# Nanobody design against a Gemella PTS EIIA type-2 domain-containing protein

Target sequence, from the Gemella PTS EIIA type-2 domain-containing protein: MAMKFRVFNNEKKVRLEDIYIDVARYLESNSWIFSKQIFLKDLETREELGCIKVDENFYLPHLVNNNIKENIVVRVDDFEDDVLFILIKENDKEAENKARNIVRNLLIENKRNIILKSNKKKFEEISKYV

Starting nanobody (VHH) sequence: QVQLQESGGGLVQPGGSLRLSCAASGLTGKIFAMSWYRQAPGKERELVATTDDDDGSTQYADSVKGRFTISRDNAKNTVSLQMNSLKPEDTAVYYCNLVTEEDGFFRFYWGQGTQVTVSS

Computed backbone of the complex, before any changes:
């Protein structure tokens, strides 16, 4: 039903792979995924299929599967590049449509900046604006 | 593999016209959006025009409205940008961008870019 929006603050990691590990731990500790090990494997498999990179400085790791317990978007702050996770429960059409709208907004510069550059409070309340 | 082939760039005088074309091949999903971006020296890349697969709607940067027209040929998986009344400030590398979707998985592809130079 509702999609969660959360900011994750990077703890001085410089590699994207280390960000993934920290976010997986964060998601599991909040019970938003079943297994961080499955989550990381799913991302690896997804990256082997290519093209999670939106552009040179922006990554959009995204998954739709049974390991996802809550529909959630996680923005990583305090990292050199922009990283936005979109995580959708399998067979949730309403959440899938919201994810499509997020992707549409990411294609348009001023709407992208609302998602990627807004402060934490505004981002975590972004469902009021989308 | 997905490949984008851009064409139509070049040198033109102010007030002139150019038509850019970008053909996508090797698609393994449905086209979600096709767009044109540009980047002038020392500036950030900016959206010029985009088409939405869902309703065919278009969106343009304010700086090109009324002068540029984006169009798409779904049978050929090609997007074109008709650029009329060109100005020196339109000088940039123009990039085709393709977004595909398959079962909730989005993929993003960029062309190599084509140079447009508007100069007397």
């Amino acid at each position: 039903m509702a999609m969660k929006f959360r900011v994750f603050n990077n703890e001085k990691k410089v590699r994207l792979e280390d960000i993934y590990i920290d976010v997986a731990r964060y998601l599991e500790s909040n019970s938003w995924i079943f297994s961080k090990q499955i989550f990381l494997k799913d991302l690896e498999t997804r990256e082997e299929l290519g093209c999670i990179k939106v552009d040179e400085n922006f990554y959009l790791p995204h998954l739709v599967n049974n390991n996802i317990k809550e529909n959630i978007v996680v923005r990583v702050d305090d990292f050199e590049d922009d990283v936005l996770f979109i995580l959708i429960k399998e067979n949730d059409k309403e959440a899938e449509n919201k994810a499509r709208n997020i992707v549409r907004n990411l294609l348009i510069e001023n709407k992208r900046n609302i998602i990627l550059k807004s402060n934490k409070k505004k981002f975590e309340e972004i469902s009021k604006y989308v | 593999q997905v490949q984008l082939q851009e064409s139509g760039g070049g040198l033109v005088q102010p007030g002139g016209s150019l038509r850019l074309s970008c053909a996508a091949s090797g698609l393994t999903g449905k086209i979600f959006a096709m767009s044109w971006y540009r980047q002038a020296p020392g500036k950030e890349r900016e959206l010029v025009a985009t088409t939405d697969d869902d309703d065919g709607s278009t969106q343009y940067a304010d700086s090109v409205k009324g002068r540029f027209t984006i169009s798409r040929d779904n049978a050929k998986n090609t997007v074109s940008l008709q650029m009329n009344s060109l100005k020196p400030e339109d000088t940039a590398v123009y990039y085709c961008n393709l977004v595909t979707e398959e079962d909730g998985f989005f993929r993003f592809y960029w062309g190599q870019g084509t140079q447009v130079t508007v100069s007397s």

The site combines a target helix bearing Arg100, Val103, Arg104 and Leu107, followed by Ile108, with a neighbouring surface that includes Arg46, Val54, Leu60 and His62. The binder's CDR1 and CDR2 face the helix, CDR3 spans both regions, and framework residues add further contacts. Numbering is sequential along each chain and follows no antibody scheme.

All structures and binding outcomes here are computed, not measured. Each trial mutates the reference, meaning the best design so far, and is compared with it.

## Trial 1: F32W + D52Y + E101D

In the starting binder, Phe32 of CDR1 lies against target Arg100, Val103 and Arg104. Asp52 of CDR2 forms a salt bridge with target Arg104, and Glu101 of CDR3 both leans on and pairs with target Arg100. The variant is predicted to engage the target less strongly than the reference does, and is dropped.

Trp32 keeps the same partners, Tyr52 trades the salt bridge for packing against target Arg104 and Leu107, and the shorter Asp101 retains only its charge pairing. Binder Val99 also loses target Leu107. Two enlarged side chains may shift the fit along the helix, but no single mutation can be blamed.

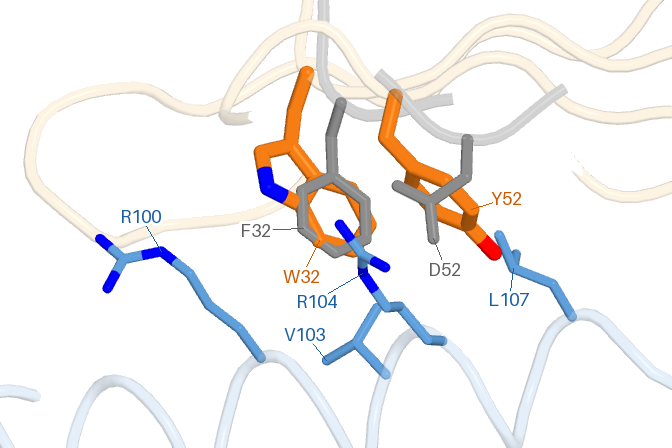
F32W and D52Y, with old side chains in gray, new ones in orange, and target Arg100, Val103, Arg104 and Leu107 in blue. Each close-up shows one of several predicted models, with close polar atoms joined by dashes; some don't hold up in repeat predictions, and the text doesn't count them.

## Trial 2: G104L

Binder Gly104, in CDR3, only grazes target His62 and Val64. Carrying G104L, the binder is expected to attach with about equal firmness, so the reference stands.

Leu104 reaches target Val64, Ile88, Glu96 and Arg100, and binder Phe105 picks up target Leu49. The added contact brings no clear benefit in this background.

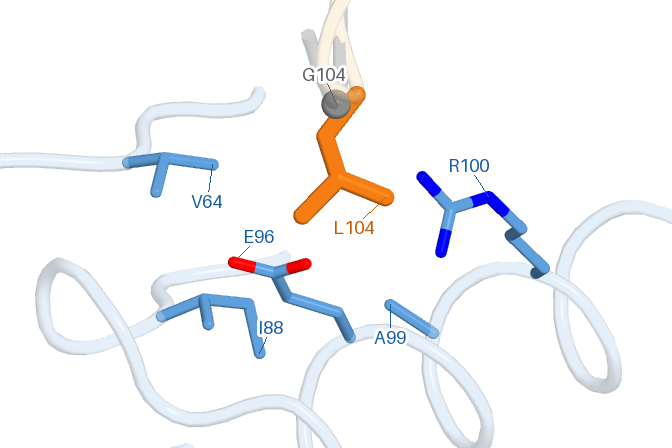
G104L beside target Val64, Ile88, Glu96, Ala99 and Arg100.

## Trial 3: F32W + Q59W + F105L

Binder Phe32 rests on the target helix, Gln59 of CDR2 on target Ile108, and Phe105 of CDR3 on target Arg46. Computationally, the variant binds very unfavorably compared with the reference and is discarded.

It cannot be placed reliably on the target, so its contacts offer no explanation. Crowding by the two tryptophans is one possibility.

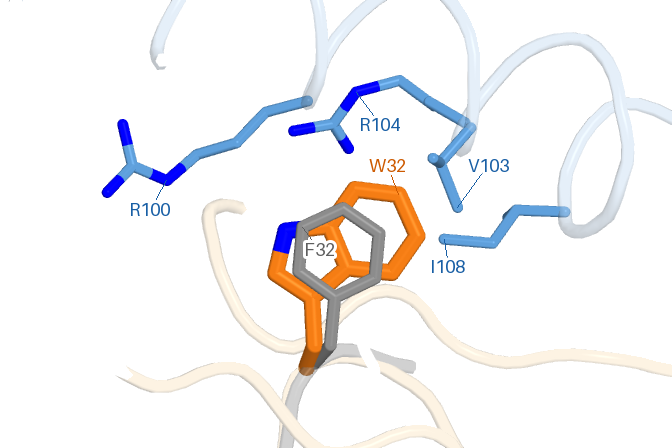
F32W with target Arg100, Val103, Arg104 and Ile108.

## Trial 4: G29F + G104L + R107V

Binder Gly29, in CDR1, has no lasting target contact, and Gly104 skims target His62 and Val64. Arg107 of CDR3 sits near target Arg46, another positive charge. Here is the call: predicted binding is up. All three mutations enter the reference.

Phe29 still finds no steady partner. Leu104 meets target Val64, Glu96 and Arg100, while Val107 settles against target Gly50. Added packing and relief of charge repulsion may work together, but G104L alone made little difference, and this trial does not separate the contributions.

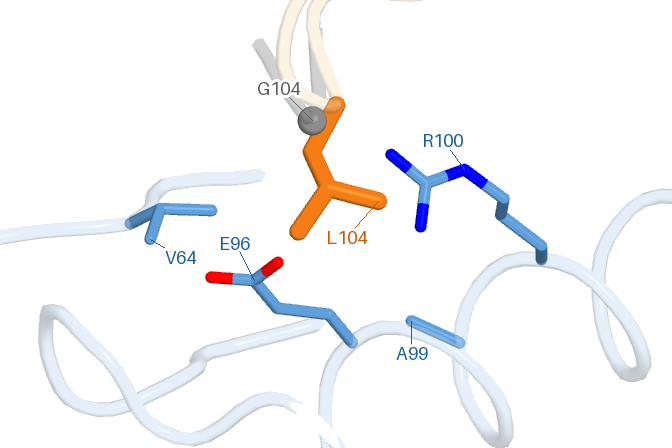
G104L with target Val64, Glu96, Ala99 and Arg100.

## Trial 5: D52F

Binder Asp52 makes a salt bridge from CDR2 to target Arg104. The D52F variant, set against the reference, is a stronger predicted binder and replaces it.

Phe52 lies across target Arg104, Leu107 and Ile108, and binder Phe32 and Leu47 also gain contact with target Leu107. The likely reason is that this end of the helix is largely nonpolar, including the hydrocarbon stem of the arginine. Covering it with a ring appears to be worth more than the charge pair it displaces.

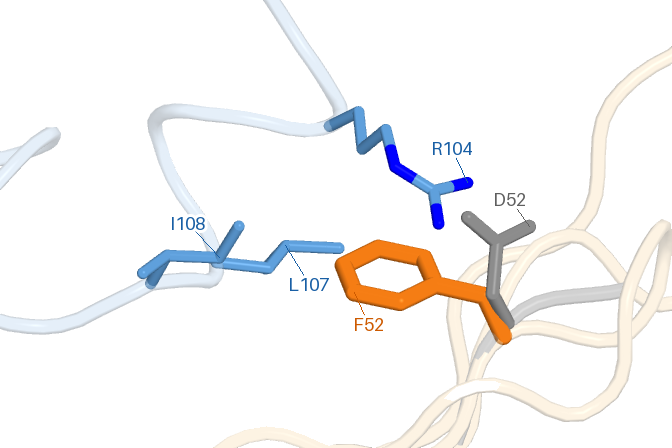
D52F beside target Arg104, Leu107 and Ile108.

## Trial 6: F106G

Binder Phe106, in CDR3, nestles against target His62, Arg100 and Val103, while its backbone hydrogen-bonds to target Arg46 and His62. The F106G variant is modelled to engage the target far less strongly than the reference does. Phe106 stays.

Gly106 scarcely reaches target Arg46 and His62. Binder Asp103 picks up both, but binder Glu101 loses its salt bridge to target Arg100. The ring probably anchors CDR3 between the target's strand and helix, and glycine both empties that space and loosens the loop.

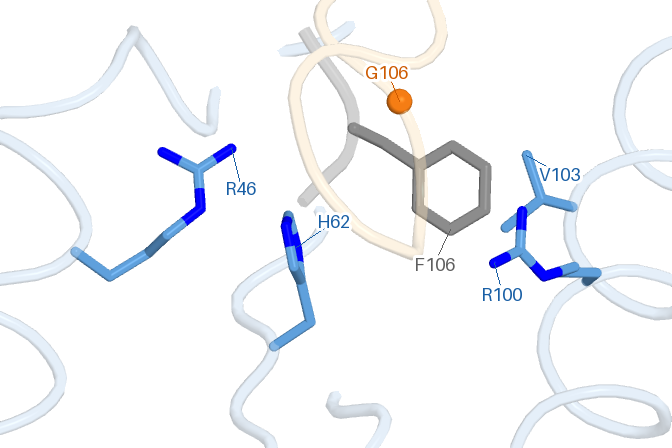
F106G among target Arg46, His62, Arg100 and Val103.

## Trial 7: V99I + E101D + L104G

In CDR3, Val99 touches target Leu107, Glu101 pairs with target Arg100, and Leu104 covers target Val64, Ile88, Glu96 and Arg100. Carrying these mutations, the binder is expected to attach less firmly, so none is kept.

Ile99 retains its partner, and Asp101 keeps the salt bridge without the accompanying packing. Gly104 gives up nearly all of the leucine's contacts. Thinner coverage around target Arg100 is a plausible cause, though the mutations are not isolated.

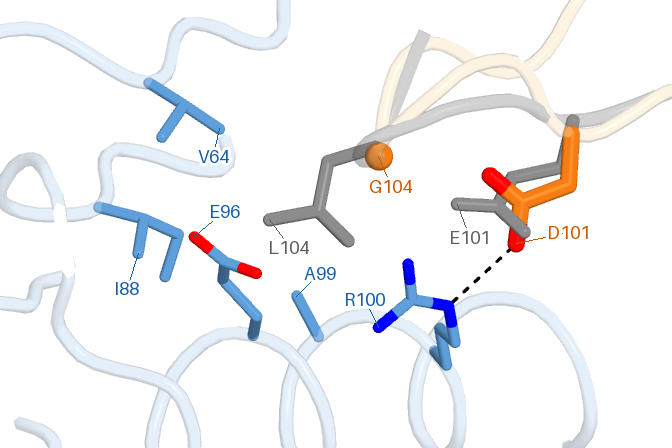
L104G and E101D with target Val64, Ile88, Glu96, Ala99 and Arg100.

## Trial 8: D54S

Binder Asp54, in CDR2, forms a salt bridge with target Arg104. Computationally, the binder carrying D54S binds comparably to the reference, which is unchanged.

Ser54 makes only glancing contact with the arginine. The bridge seems dispensable, perhaps because binder Asp55 and Ser57 also give target Arg104 polar partners.

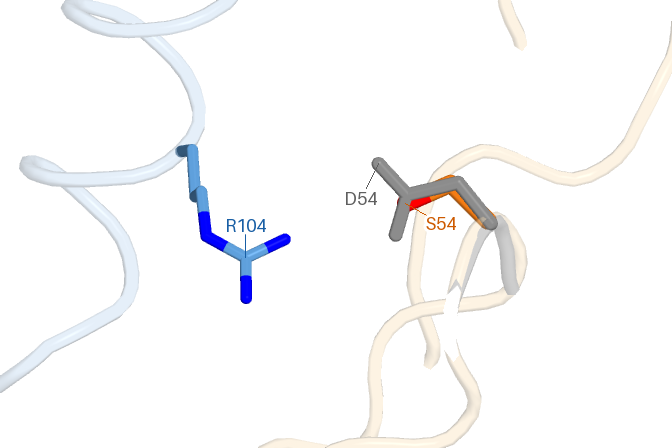
D54S next to target Arg104.

## Trial 9: D55Y + F105E + F108I

Binder Asp55, in CDR2, pairs with target Arg104. In CDR3, Phe105 lies against target Arg46 and Leu49, and Phe108 against target Val54 and Leu60. The call for this set is that predicted binding is sharply down, and the reference holds.

Tyr55 has no stable contact, Glu105 keeps only target Arg46, and Ile108 keeps only target Val54. Hydrogen bonds from binder Ser57 to target Arg104 and from the binder's Phe106 backbone to target Arg46 also disappear. Losses across several parts of the site probably add up.

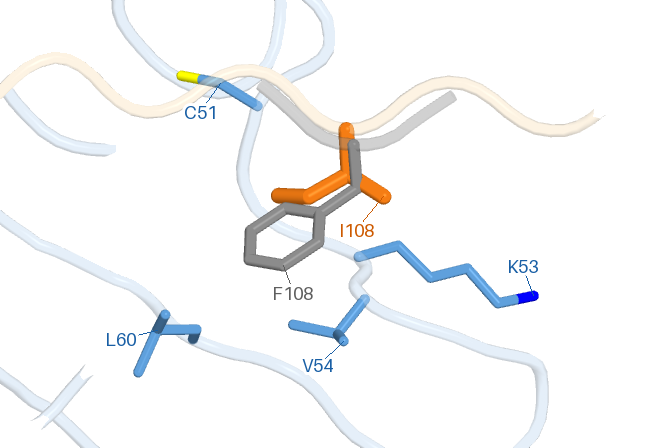
F108I with target Cys51, Lys53, Val54 and Leu60.

## Trial 10: F52D + L104G + V107R

Three binder positions return to their starting residues. Beforehand, Phe52 covers target Arg104, Leu107 and Ile108, Leu104 covers the patch around target Val64, and Val107 touches target Gly50. Set against the reference, the variant is predicted to be a much weaker binder and is dropped.

Asp52 regains its salt bridge but leaves target Leu107 and Ile108. Gly104 makes little contact, and Arg107 hydrogen-bonds to the backbone of target Leu49. Lost nonpolar coverage is the likely cause, in line with trial 5, although position 52 need not account for all of it.

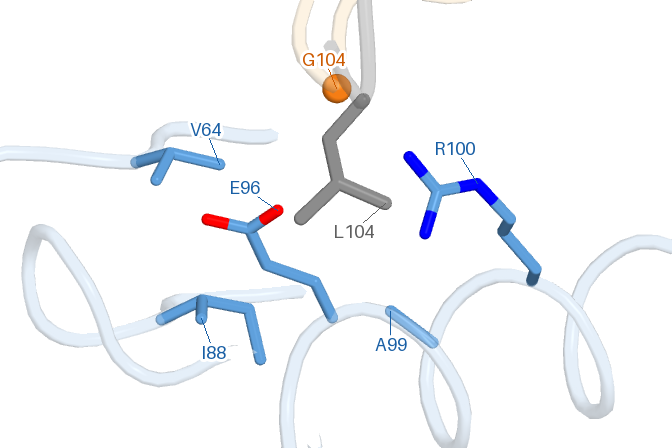
L104G beside target Val64, Ile88, Glu96, Ala99 and Arg100.

## Trial 11: V107R

Binder Val107, which rests against target Gly50, is now mutated alone. The V107R variant is predicted to engage the target about as strongly as the reference does. Val107 stays.

Arg107 again donates a hydrogen bond to the backbone of target Leu49, which may offset the lost packing. This suggests that the drop in trial 10 owes more to the other two mutations, and it weakens charge relief as an explanation for trial 4.

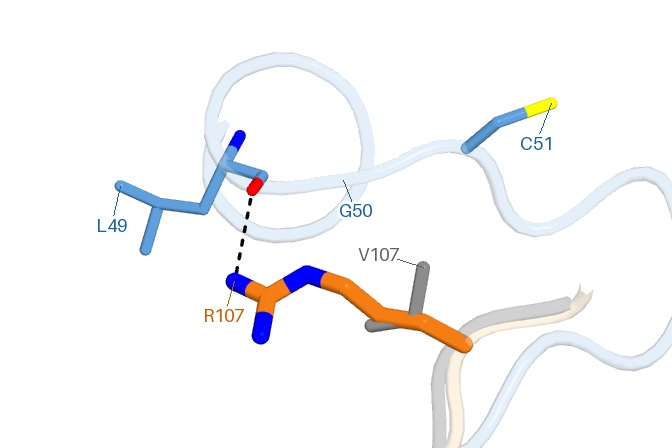
V107R with target Leu49, Gly50 and Cys51.

## Trial 12: L104P

Binder Leu104 contacts target Val64, Ile88, Glu96 and Arg100. Carrying L104P, the binder is expected to attach with much the same firmness, and leucine is retained.

Pro104 keeps only target Val64. Binder Phe106 loses its packing against target His62, while framework Arg45 gains a salt bridge to target Asp55. The leucine's full reach appears unnecessary, consistent with trial 2.

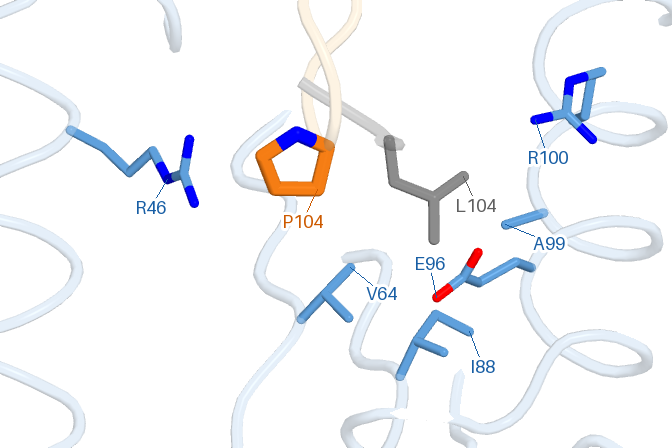
L104P with target Arg46, Val64, Ile88, Glu96, Ala99 and Arg100.

## Trial 13: F105L

Binder Phe105 lies against target Arg46 and Leu49. Computationally, the F105L variant binds comparably to the reference and is not adopted.

Leu105 touches the same residues, so this contact does not seem to require an aromatic ring.

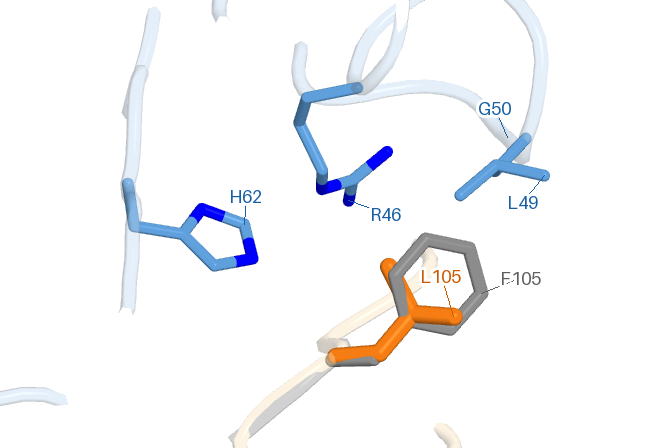
F105L beside target Arg46, Leu49, Gly50 and His62.

## Trial 14: F105D

The same binder ring, next to target Arg46 and Leu49, is replaced with a short acid. Here is the call for F105D: predicted binding is flat. The reference is unchanged.

Asp105 forms a salt bridge with target Arg46 and still touches target Leu49. Arginine offers both a charged tip and a nonpolar stem, so one kind of interaction may be substituting for the other.

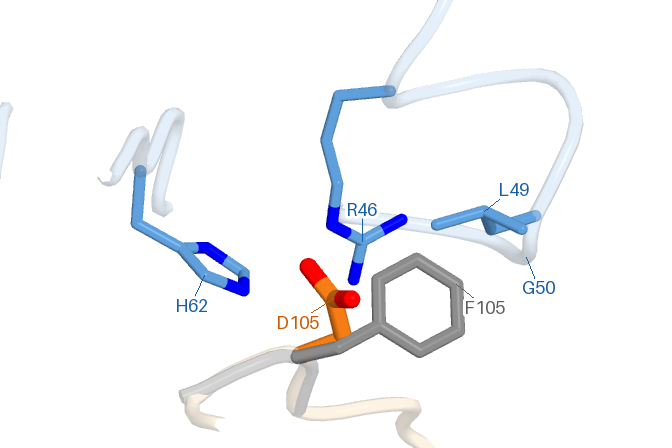
F105D beside target Arg46, Leu49, Gly50 and His62.

## Trial 15: T50H + F52V + D55S

In CDR2, Thr50 hydrogen-bonds to the backbone of target Leu107, Phe52 spans target Arg104, Leu107 and Ile108, and Asp55 pairs with target Arg104. The variant, set against the reference, is a far weaker binder in the prediction and is discarded.

His50 keeps the hydrogen bond and meets target Leu107 and Ile108, but binder Leu47 loses both. Val52 reaches only target Arg104, and Ser55 has no persistent partner. The histidine apparently cannot replace the coverage lost around it, though each mutation's share is unknown.

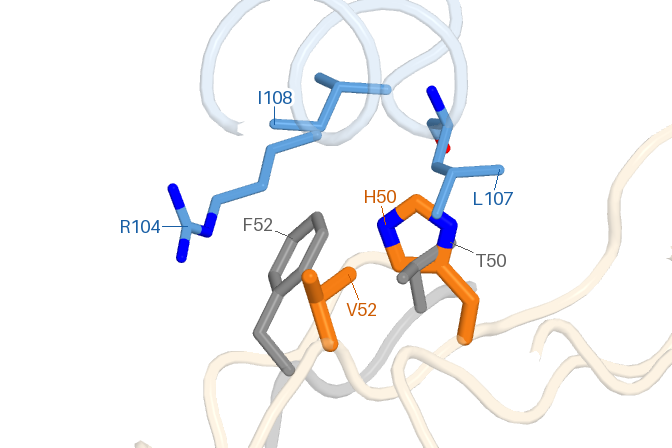
F52V and T50H with target Arg104, Leu107 and Ile108.

## Trial 16: F105I

Binder Phe105, against target Arg46 and Leu49, changes to a beta-branched side chain. The F105I variant is predicted to engage the target more strongly than the reference does, and becomes the new reference.

Ile105 has the same partners. Elsewhere, binder Arg45 gains a salt bridge to target Asp55, and binder Phe108 loses target Leu60. These contacts do not explain why isoleucine outperforms leucine, since the same bridge appeared in trial 12 without a gain. Branching near the backbone might favor a suitable loop shape.

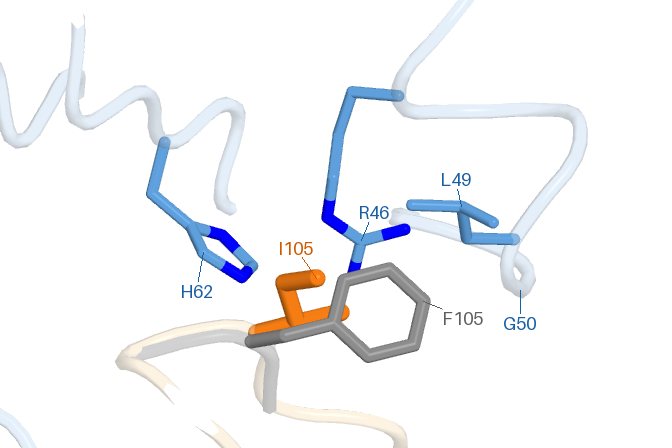
F105I beside target Arg46, Leu49, Gly50 and His62.

## Trial 17: S35D

Binder Ser35, in CDR1, makes marginal contact with target Leu107. Carrying S35D, the binder is expected to attach less firmly, so serine stays.

Asp35 is just as marginal. Binder Phe108 gains contacts with target Cys51, Lys53 and Leu60, while the bridge from binder Arg45 to target Asp55 is lost. A likely cost is placing a charge near a nonpolar leucine with no target residue to balance it.

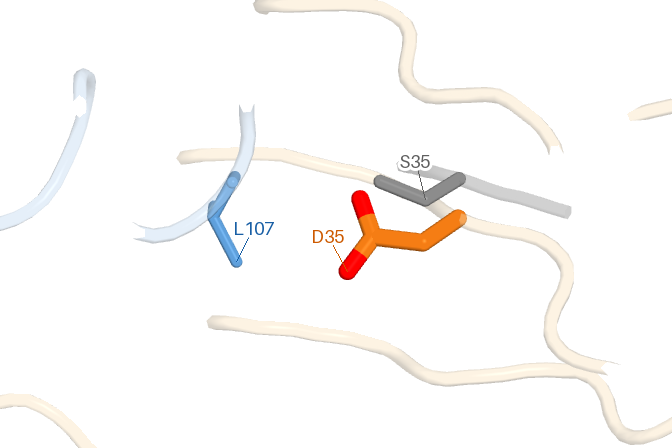
S35D near target Leu107.

## Trial 18: E101D + L104V + V107R

In CDR3, Glu101 pairs with target Arg100, Leu104 contacts target Val64, Glu96 and Arg100, and Val107 touches target Gly50. Computationally, the variant binds comparably to the reference, which stands.

Asp101 preserves the salt bridge, Val104 still meets target Val64 and Glu96, and Arg107 bonds to the backbone of target Leu49. Binder Ile105 loses target Arg46 and Leu49 without a clear net penalty, suggesting that this part of the loop tolerates several arrangements.

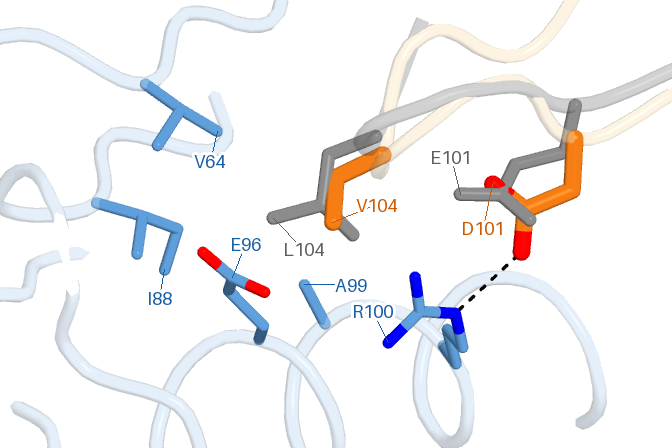
L104V and E101D with target Val64, Ile88, Glu96, Ala99 and Arg100.

## The final design

The best design is the reference from trial 16, carrying G29F + D52F + G104L + F105I + R107V. It is predicted to bind far better than the starting nanobody, and its interface is modelled with confidence.

Final sequence: QVQLQESGGGLVQPGGSLRLSCAASGLTFKIFAMSWYRQAPGKERELVATTFDDDGSTQYADSVKGRFTISRDNAKNTVSLQMNSLKPEDTAVYYCNLVTEEDLIFVFYWGQGTQVTVSS

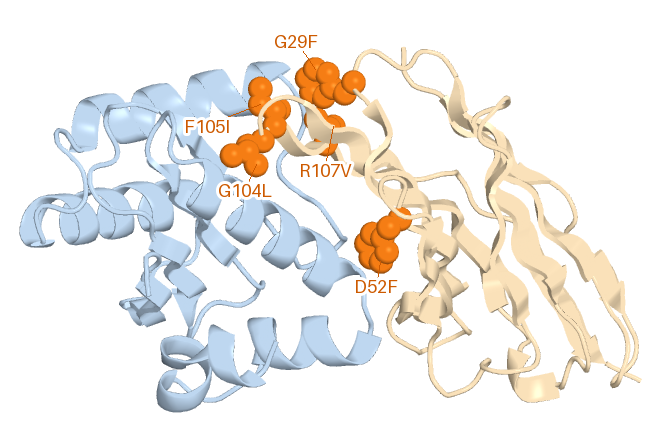
The whole final complex, with the target in pale blue, the binder in pale orange, and side chains that differ from the start as orange spheres.

## What this target wants from a binder

The predictions most clearly favor two phenylalanines. Binder Phe106 sits among target His62, Arg100 and Val103, with its backbone bonded to target Arg46 and His62. Binder Phe52 covers target Arg104, Leu107 and Ile108, flanked by binder Phe32 and Leu47. Binder Phe32 and Phe108 are also sensible to keep, although they were changed only alongside other mutations.

Around these anchors the predictions are more permissive. Binder position 105 does best with isoleucine but accepts phenylalanine, leucine or aspartate. Position 104 accepts leucine, proline or, in combination, valine, and position 107 takes valine or arginine. Acids at binder positions 101 and 55 complement target Arg100 and Arg104, though neither is tested alone, and the acid at binder position 54 is optional.

The predictions disfavor removing the ring at binder position 106, keeping aspartate at 52, and introducing aspartate at 35. Tryptophan at 32, loss of the acid at 55 and a return to glycine at 104 also warrant caution, on the evidence of combined mutations only. Overall, they favor nonpolar coverage of the target helix and a well-anchored CDR3 over simply adding contacts.